Nanobody substitutions against a HigA family antidote protein

The target is a HigA family addiction module antidote protein from Lactobacillales, possibly a single domain of it: MLHRENKIKEYHTSSAADLLKEVMDYYDITQKDLAARIGVSQKNISDILNRKRFLTEVLALRIEKIMGISSKLLLALDSNYKLNLAKANINN

The starting binder is a 115-residue nanobody: EVQLVESGGGLVQAGESLRLSCAASGSIDYFIFVGWYRQPPGKQREGVAAIIGGIEIQYAESVKGRFAISKANAKNTVYLQMNSLRPEDTAVYYCKVSVASKSYWGQGTQVTVSS

Predicted structure:
């Protein structure tokens, strides 16, 4: 069990928002463009990118269809990120 | 703090090959994004090749089949193999890596392809 805490810490510094920002820059896709393509408001995209909201399964699948990023990876990044936040709060 | 140093650029003839290297000062196992970009003369910087989430490779349409991105984790180095080079591949090439909310860019290496 103790060995697994070290591996968990290695993933907890990145969220789906972090990866999404990089891939948007790679394809030169603006927040407005992404919002239009996946059918949500630009505010919704901004909130996701600033970690005010996290991806739903439906949005992750839509992002995968448009940008080619694995929805499974996106959801796992957010899950690990949220776990790391919860762990930090408990240990305080 | 990640420092990146690109190398391998130069002047070549159309049809020749070059291999670019991007040496990182830290372990590249943690990068959620590793990519090569290029900025052609007088144009905006554009994505060329990327490794996403450590496993998914994506290429710009203009370079598919000619360019190959790879990494050597033991050497903390990312590579871009560029084959069948064309004059329109002329650009400054940059590597970029990302972990968490931080991105790091190399200083760039010039690639010039003459006809």
């Amino acid at each position: 069990m103790l060995h697994r805490e070290n591996k968990i810490k290695e993933y907890h510094t990145s969220s789906a928002a972090d990866l999404l920002k990089e891939v948007m820059d790679y394809y030169d896709i603006t927040q407005k463009d992404l919002a239009a393509r996946i059918g949500v408001s630009q505010k919704n995209i901004s909130d996701i990118l600033n970690r005010k909201r996290f991806l739903t399964e439906v949005l992750a699948l839509r992002i995968e269809k448009i940008m080619g990023i694995s929805s499974k990876l996106l959801l796992a990044l957010d899950s690990n990120y949220k776990l790391n936040l919860a762990k930090a709060n408990i240990n305080n | 703090e990640v420092q990146l140093v690109e190398s391998g650029g130069g002047l070549v003839q159309a049809g020749e090959s070059l291999r670019l290297s991007c040496a990182a000062s830290g372990s590249i196992d943690y990068f959620i994004f590793v990519g090569w970009y290029r900025q052609p003369p007088g144009k905006q910087r554009e994505g060329v090749a990327a490794i996403i989430g450590g496993i998914e490779i994506q290429y710009a349409e203009s370079v598919k089949g000619r360019f190959a991105i790879s990494k050597a984790n033991a050497k903390n180095t990312v590579y871009l193999q560029m084959n069948s080079l064309r004059p329109e591949d002329t650009a400054v090439y940059y590597c970029k890596v990302s972990v968490a909310s931080k991105s790091y860019w190399g200083q760039g290496t010039q690639v010039t392809v003459s006809s």

The site centres on a helical stretch of the target from Asp18 to Tyr27, with loops at His12 to Ser14 and Gly68 to Ser70 nearby. The helix offers acidic Glu22 and Asp25 beside nonpolar Leu19 and Val23 and aromatic Tyr26 and Tyr27. The nanobody meets it with all three CDRs and part of its framework.

All structures here, and all gains, losses and neutral effects, are computed rather than measured. Numbering runs sequentially along each chain and follows no antibody scheme. Every substitution is in the binder, and each variant is built on and compared with the parent sequence, the best design at that point.

Swapping in p.Ala50Arg is predicted to make the nanobody a far weaker binder. In the parent sequence, this small CDR2 residue lies against target Tyr26, whereas the arginine variant cannot be placed reliably on the target. A long, charged side chain probably does not fit where a methyl group meets the ring.

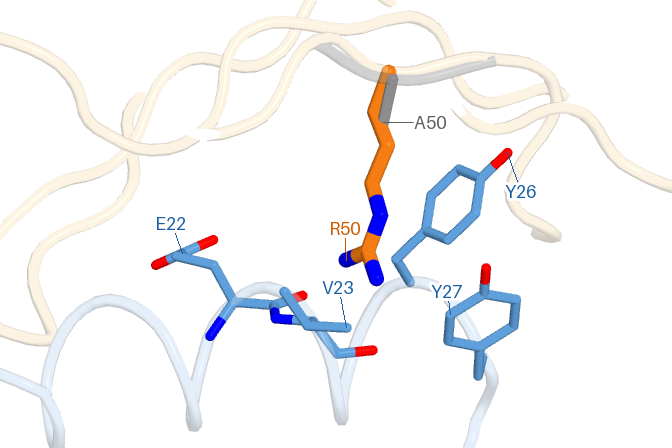
The p.Ala50Arg variant laid onto the parent's pose, with the old side chain gray, the new one orange, and target Glu22, Val23, Tyr26 and Tyr27 blue. These views use one predicted model apiece and draw its polar contacts as dashes; the text counts only contacts that most of the models share.

Against the parent sequence, p.Phe33Met with p.Ile52Val is predicted to give a poorer binder. Phe33 in CDR1 rests on target Glu22 and Tyr26, and Ile52 in CDR2 covers target Leu19 and Val23. The variant has no dependable pose. Both replacements stay hydrophobic, so lost bulk or shape may be responsible, though neither can be blamed alone.

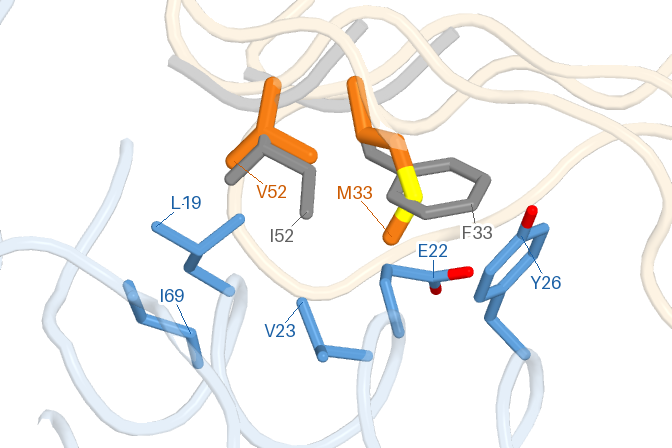
The p.Phe33Met and p.Ile52Val variant laid onto the parent's pose, near target Leu19, Glu22, Val23 and Tyr26.

Given p.Ile32Ser, the model expects greatly diminished binding. Ile32 in CDR1 nestles among target Ser14, Asp18 and Leu19, where loop meets helix. With serine, no convincing complex emerges, plausibly because a short polar side chain cannot supply the same nonpolar surface.

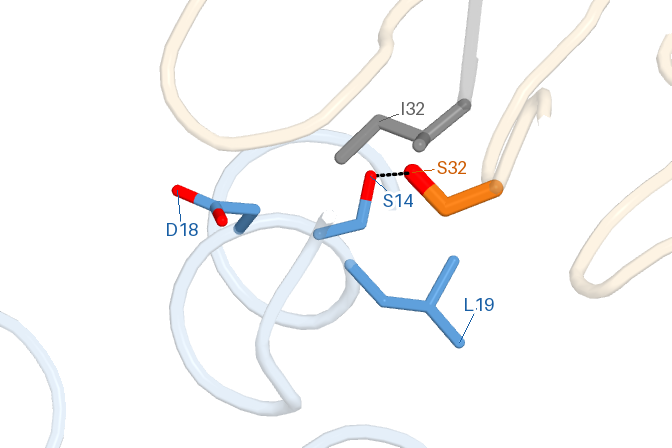
The p.Ile32Ser substitution beside target Ser14, Asp18 and Leu19.

For p.Glu56Gly with p.Ser101Gly, the predicted call is no real difference. Glu56 in CDR2 only grazes the target's Gly68 to Ser70 loop, and glycine makes no lasting contact. CDR3 position 101 stays in marginal contact with target Asp18 and Arg51. The pose shifts, however: binder Ile52 leaves target Leu19 and Val23, binder Ile55 settles on target Val23 and Gly68, and binder Gly54 forms a backbone hydrogen bond with target Ser70. These changes may offset each other, and the pair is not kept.

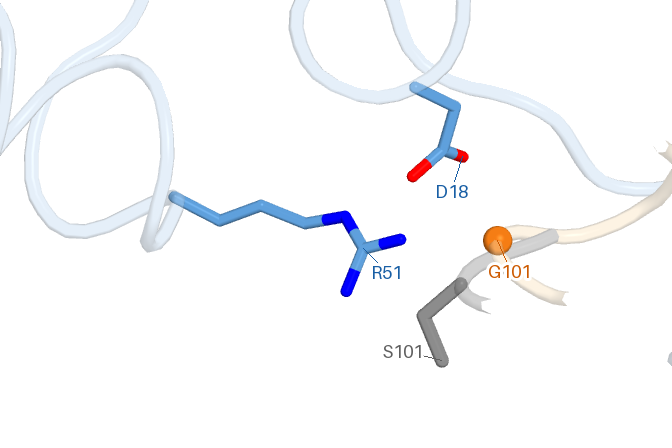
The p.Ser101Gly substitution near target Asp18 and Arg51.

According to the structural model, p.Glu56Tyr decreases binding. The glutamate's light contact with target Gly68, Ile69 and Ser70 gives way to an uncertain pose. An aromatic ring may be hard to accommodate beside this loop.

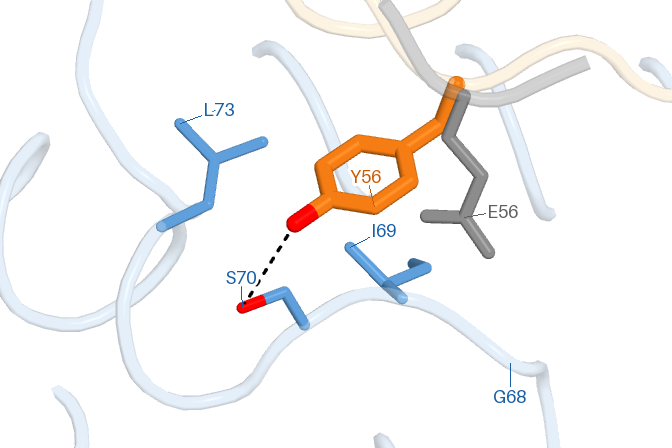
The p.Glu56Tyr substitution with target Gly68, Ile69, Ser70 and Leu73.

With p.Phe33Tyr in place, the target is predicted to be engaged far worse than by the parent sequence. The ring that lies against target Glu22 and Tyr26 gains only a hydroxyl, yet the binder no longer finds a reliable position. That hydroxyl may lack either room or a hydrogen-bonding partner.

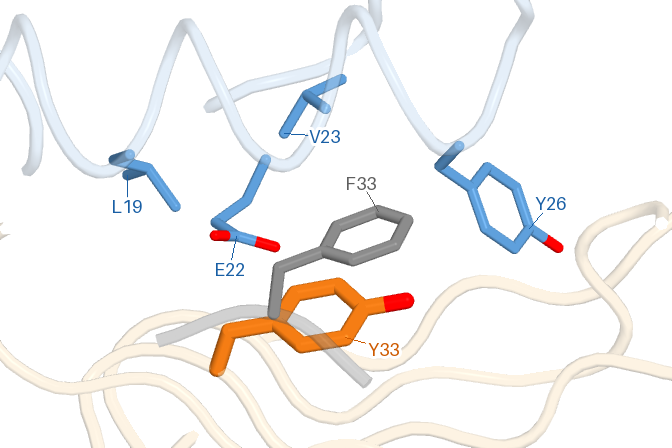
The p.Phe33Tyr substitution among target Leu19, Glu22, Val23 and Tyr26.

Swapping in p.Glu56Gln and p.Ser103Arg is expected to make a stronger binder. Where glutamate merely brushes the loop, binder Gln56 hydrogen bonds to the backbone of target Gly68 and Ser70 and leans on Ile69. An amide can donate hydrogen bonds to backbone carbonyls, which a carboxylate cannot. In CDR3, Arg103 replaces serine's hydrogen bond to target Glu22 with a salt bridge and side-chain packing. Either substitution could account for the gain, and both enter the parent sequence.

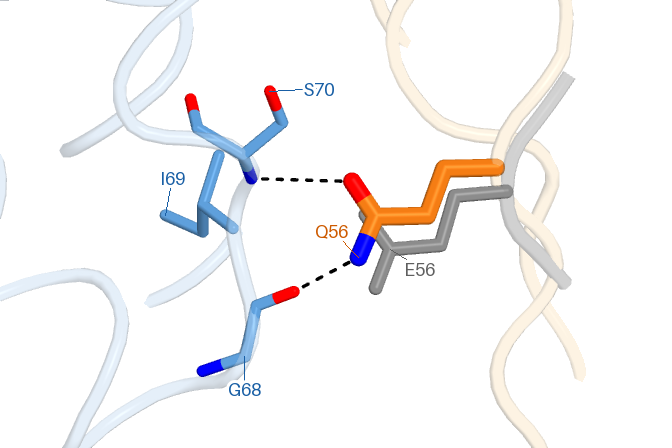
The p.Glu56Gln substitution beside target Gly68, Ile69 and Ser70.

Against this new parent sequence, p.Lys96Gln is predicted to leave a poorer binder. Lys96 in CDR3 forms salt bridges with target Glu22 and Asp25, while neutral glutamine scarcely reaches Glu22. Binder Tyr37 also loses its hydrogen bond to target Asp25. Binder Arg103 picks up a salt bridge to Asp25 and binder Phe33 meets target Val23, but these apparently do not make up for the missing charge.

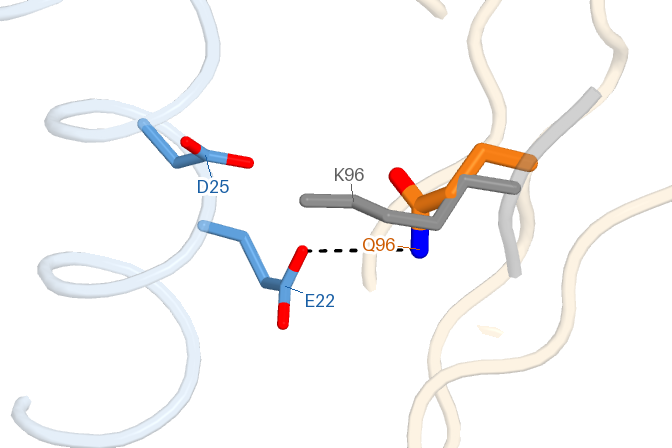
The p.Lys96Gln substitution with target Glu22 and Asp25.

Given p.Val99Ile, the model expects essentially unaltered binding. Either side chain at this CDR3 position only skims target Ser14, so the extra carbon seems to find nothing useful to cover. Valine stays.

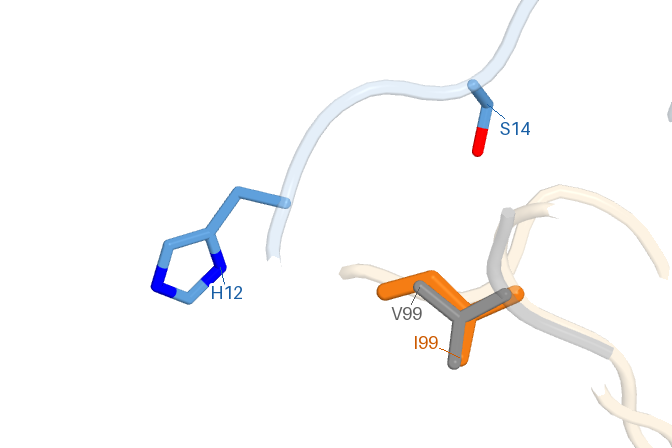
The p.Val99Ile substitution near target His12 and Ser14.

For p.Gln58Met, the predicted call is much better binding. Gln58 in CDR2 lies against target Tyr27 and hydrogen bonds to it and to the backbone of target Met67 and Gly68. Methionine gives up those bonds and packs against target Val23, Tyr26 and Tyr27. Binder Ile52 now also reaches target Ile69 and Leu73, and binder Tyr37 gains a hydrogen bond to the backbone of target Tyr26. This patch appears to reward nonpolar coverage over polar bonding, and Met58 is carried forward.

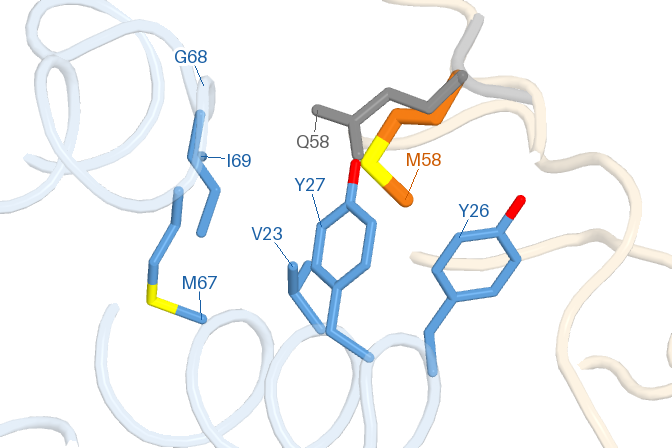
The p.Gln58Met substitution with target Val23, Tyr26, Tyr27, Met67 and Gly68.

According to the structural model, p.Gly54Asp with p.Ala100Asn decreases binding. CDR2 position 54 has no stable target contact before or after. Ala100 in CDR3 hydrogen bonds through its backbone to target Ser14, whereas asparagine sits loosely along target Glu10 to Ser14. Binder Ser101 gains hydrogen bonds to target Asp18 and Arg51, but binder Val99 comes off target His12 and binder Tyr37 loses its bond to the target Tyr26 backbone. A disturbed CDR3 is a plausible cause, though the substitutions are not separated here.

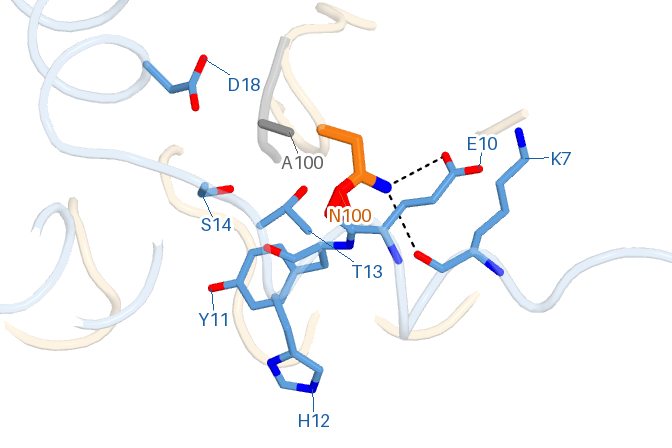
The p.Ala100Asn substitution alongside target Glu10 to Ser14.

With p.Lys102Gln in place, the modelled binder engages the target about as well as the parent sequence does. Lys102 in CDR3 has no persistent partner on the target, and glutamine makes only glancing contact with target His12. The position looks peripheral, and lysine remains.

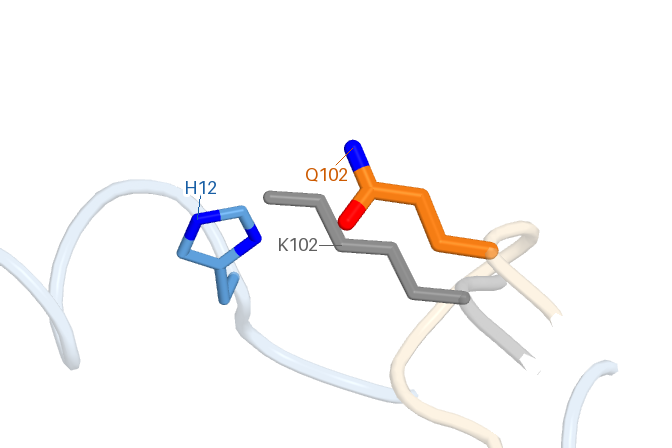
The p.Lys102Gln substitution near target His12.

Swapping in p.Ile52Leu and p.Gly54Asp is predicted to leave a roughly equal binder. Binder Leu52 still covers target Leu19, Val23 and Ile69, and binder Ile55 takes over the contact with target Leu73. Binder Asp54 again finds no steady partner, and binder Val99 loses its packing on target His12. Leucine seems to preserve enough hydrophobic bulk, but the pair is not adopted.

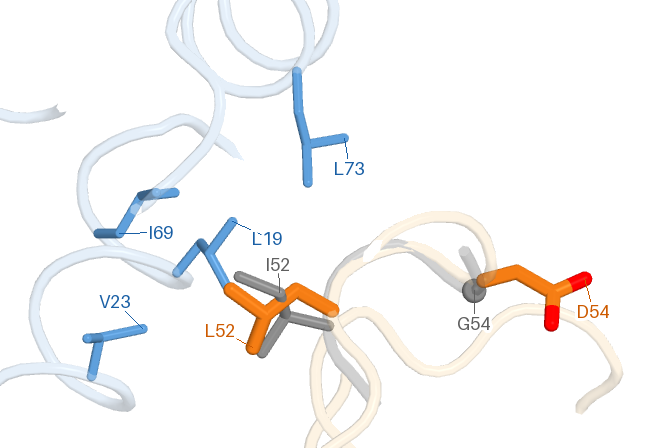
The p.Ile52Leu and p.Gly54Asp substitutions with target Leu19, Val23, Ile69 and Leu73.

Against the parent sequence, p.Gln56His with p.Val99Leu is predicted to give a far poorer binder. Binder His56 keeps the hydrogen bond to the target Gly68 backbone, but loses the one to Ser70 and the packing against Ile69 and Ser70. Binder Leu99 trades valine's contact with target His12 for a faint one with Ser14, and binder Ile52 loses target Leu73. The hold on both target loops appears to loosen, with each substitution's share unknown.

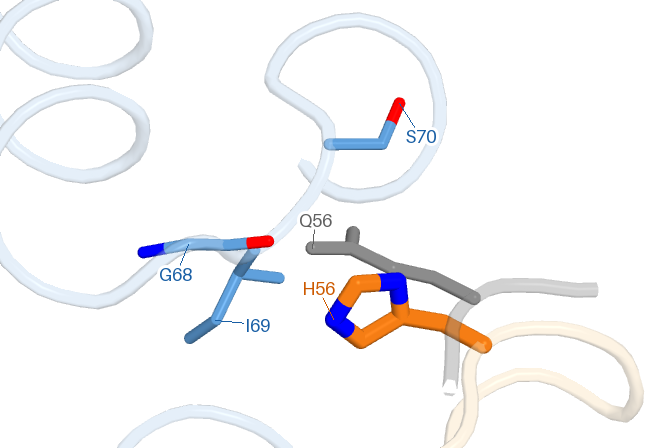
The p.Gln56His substitution beside target Gly68, Ile69 and Ser70.

Given p.Phe33Tyr with p.Ile52Val, the model expects sharply diminished binding. Binder Tyr33 keeps target Glu22 but loses Tyr26, while the shorter Val52 keeps target Leu19 but loses Val23, Ile69 and Leu73. The hydrogen bond from binder Tyr37 to target Asp25 also disappears. Tyrosine alone is very damaging in the starting sequence, so it may explain much of this result.

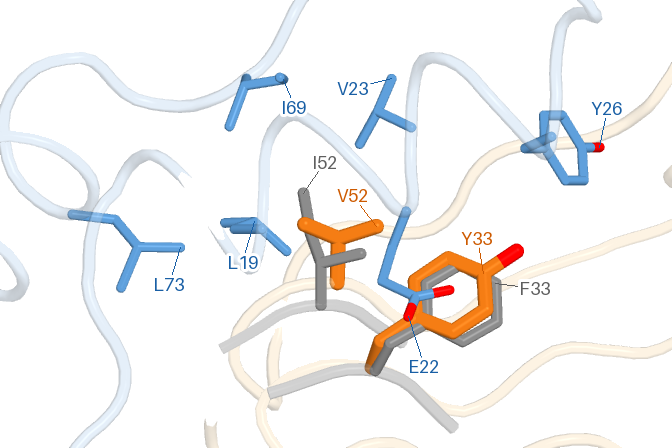
The p.Phe33Tyr and p.Ile52Val substitutions with target Leu19, Glu22, Val23, Tyr26, Ile69 and Leu73.

For p.Met58Leu with p.Lys96Arg, the predicted call is little difference. Binder Leu58 covers target Val23, Tyr26 and Tyr27 as methionine does. Binder Arg96 lies against target Glu22 and keeps that salt bridge but not the one to Asp25, and binder Val99 slips off target His12. Conserving hydrophobicity at one position and positive charge at the other seems sufficient, and the parent sequence stands.

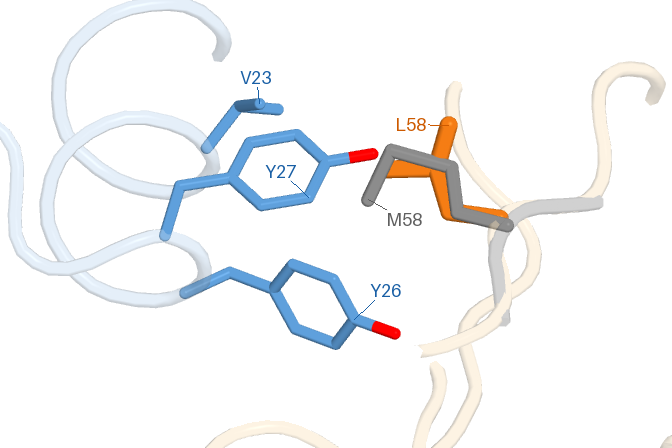
The p.Met58Leu substitution with target Val23, Tyr26 and Tyr27.

The best design overall carries p.Glu56Gln, p.Gln58Met and p.Ser103Arg, has a confidently modelled interface, and is predicted to bind far better than the start: EVQLVESGGGLVQAGESLRLSCAASGSIDYFIFVGWYRQPPGKQREGVAAIIGGIQIMYAESVKGRFAISKANAKNTVYLQMNSLRPEDTAVYYCKVSVASKRYWGQGTQVTVSS

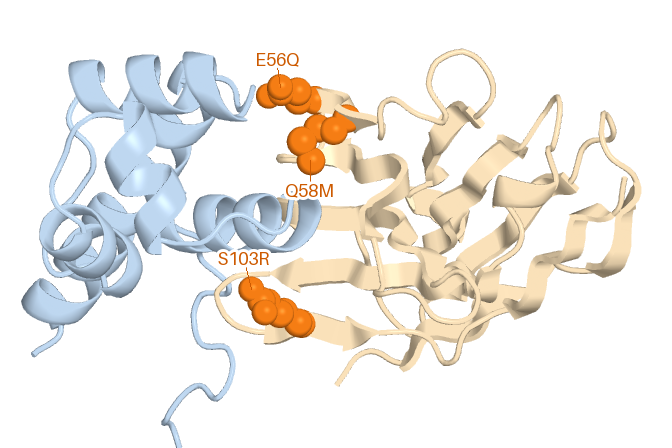
The final complex, with the target pale blue, the binder pale orange, and the side chains that differ from the start as orange spheres.

For this target, the predictions favor close nonpolar coverage of the helix. That means binder Ile32 by target Leu19, binder Phe33 and a small Ala50 against target Tyr26, isoleucine or leucine at binder position 52 over target Leu19 and Val23, and methionine or probably leucine at binder position 58 across target Val23, Tyr26 and Tyr27. They also favor positive charge facing target Glu22 and Asp25, from binder position 96 and perhaps 103. Hydrogen bonds complete the modelled interface, with binder Tyr37 holding target Asp25 and Tyr26, binder Gln56 holding the target's Gly68 to Ser70 backbone, and the binder Ala100 backbone holding target Ser14.

In the binder, the predictions disfavor serine at 32, tyrosine at 33 or 56, arginine at 50 and loss of the charge at 96. Met33, Val52, His56, Leu99 and Asn100 are suspect too, although each appears only alongside another substitution.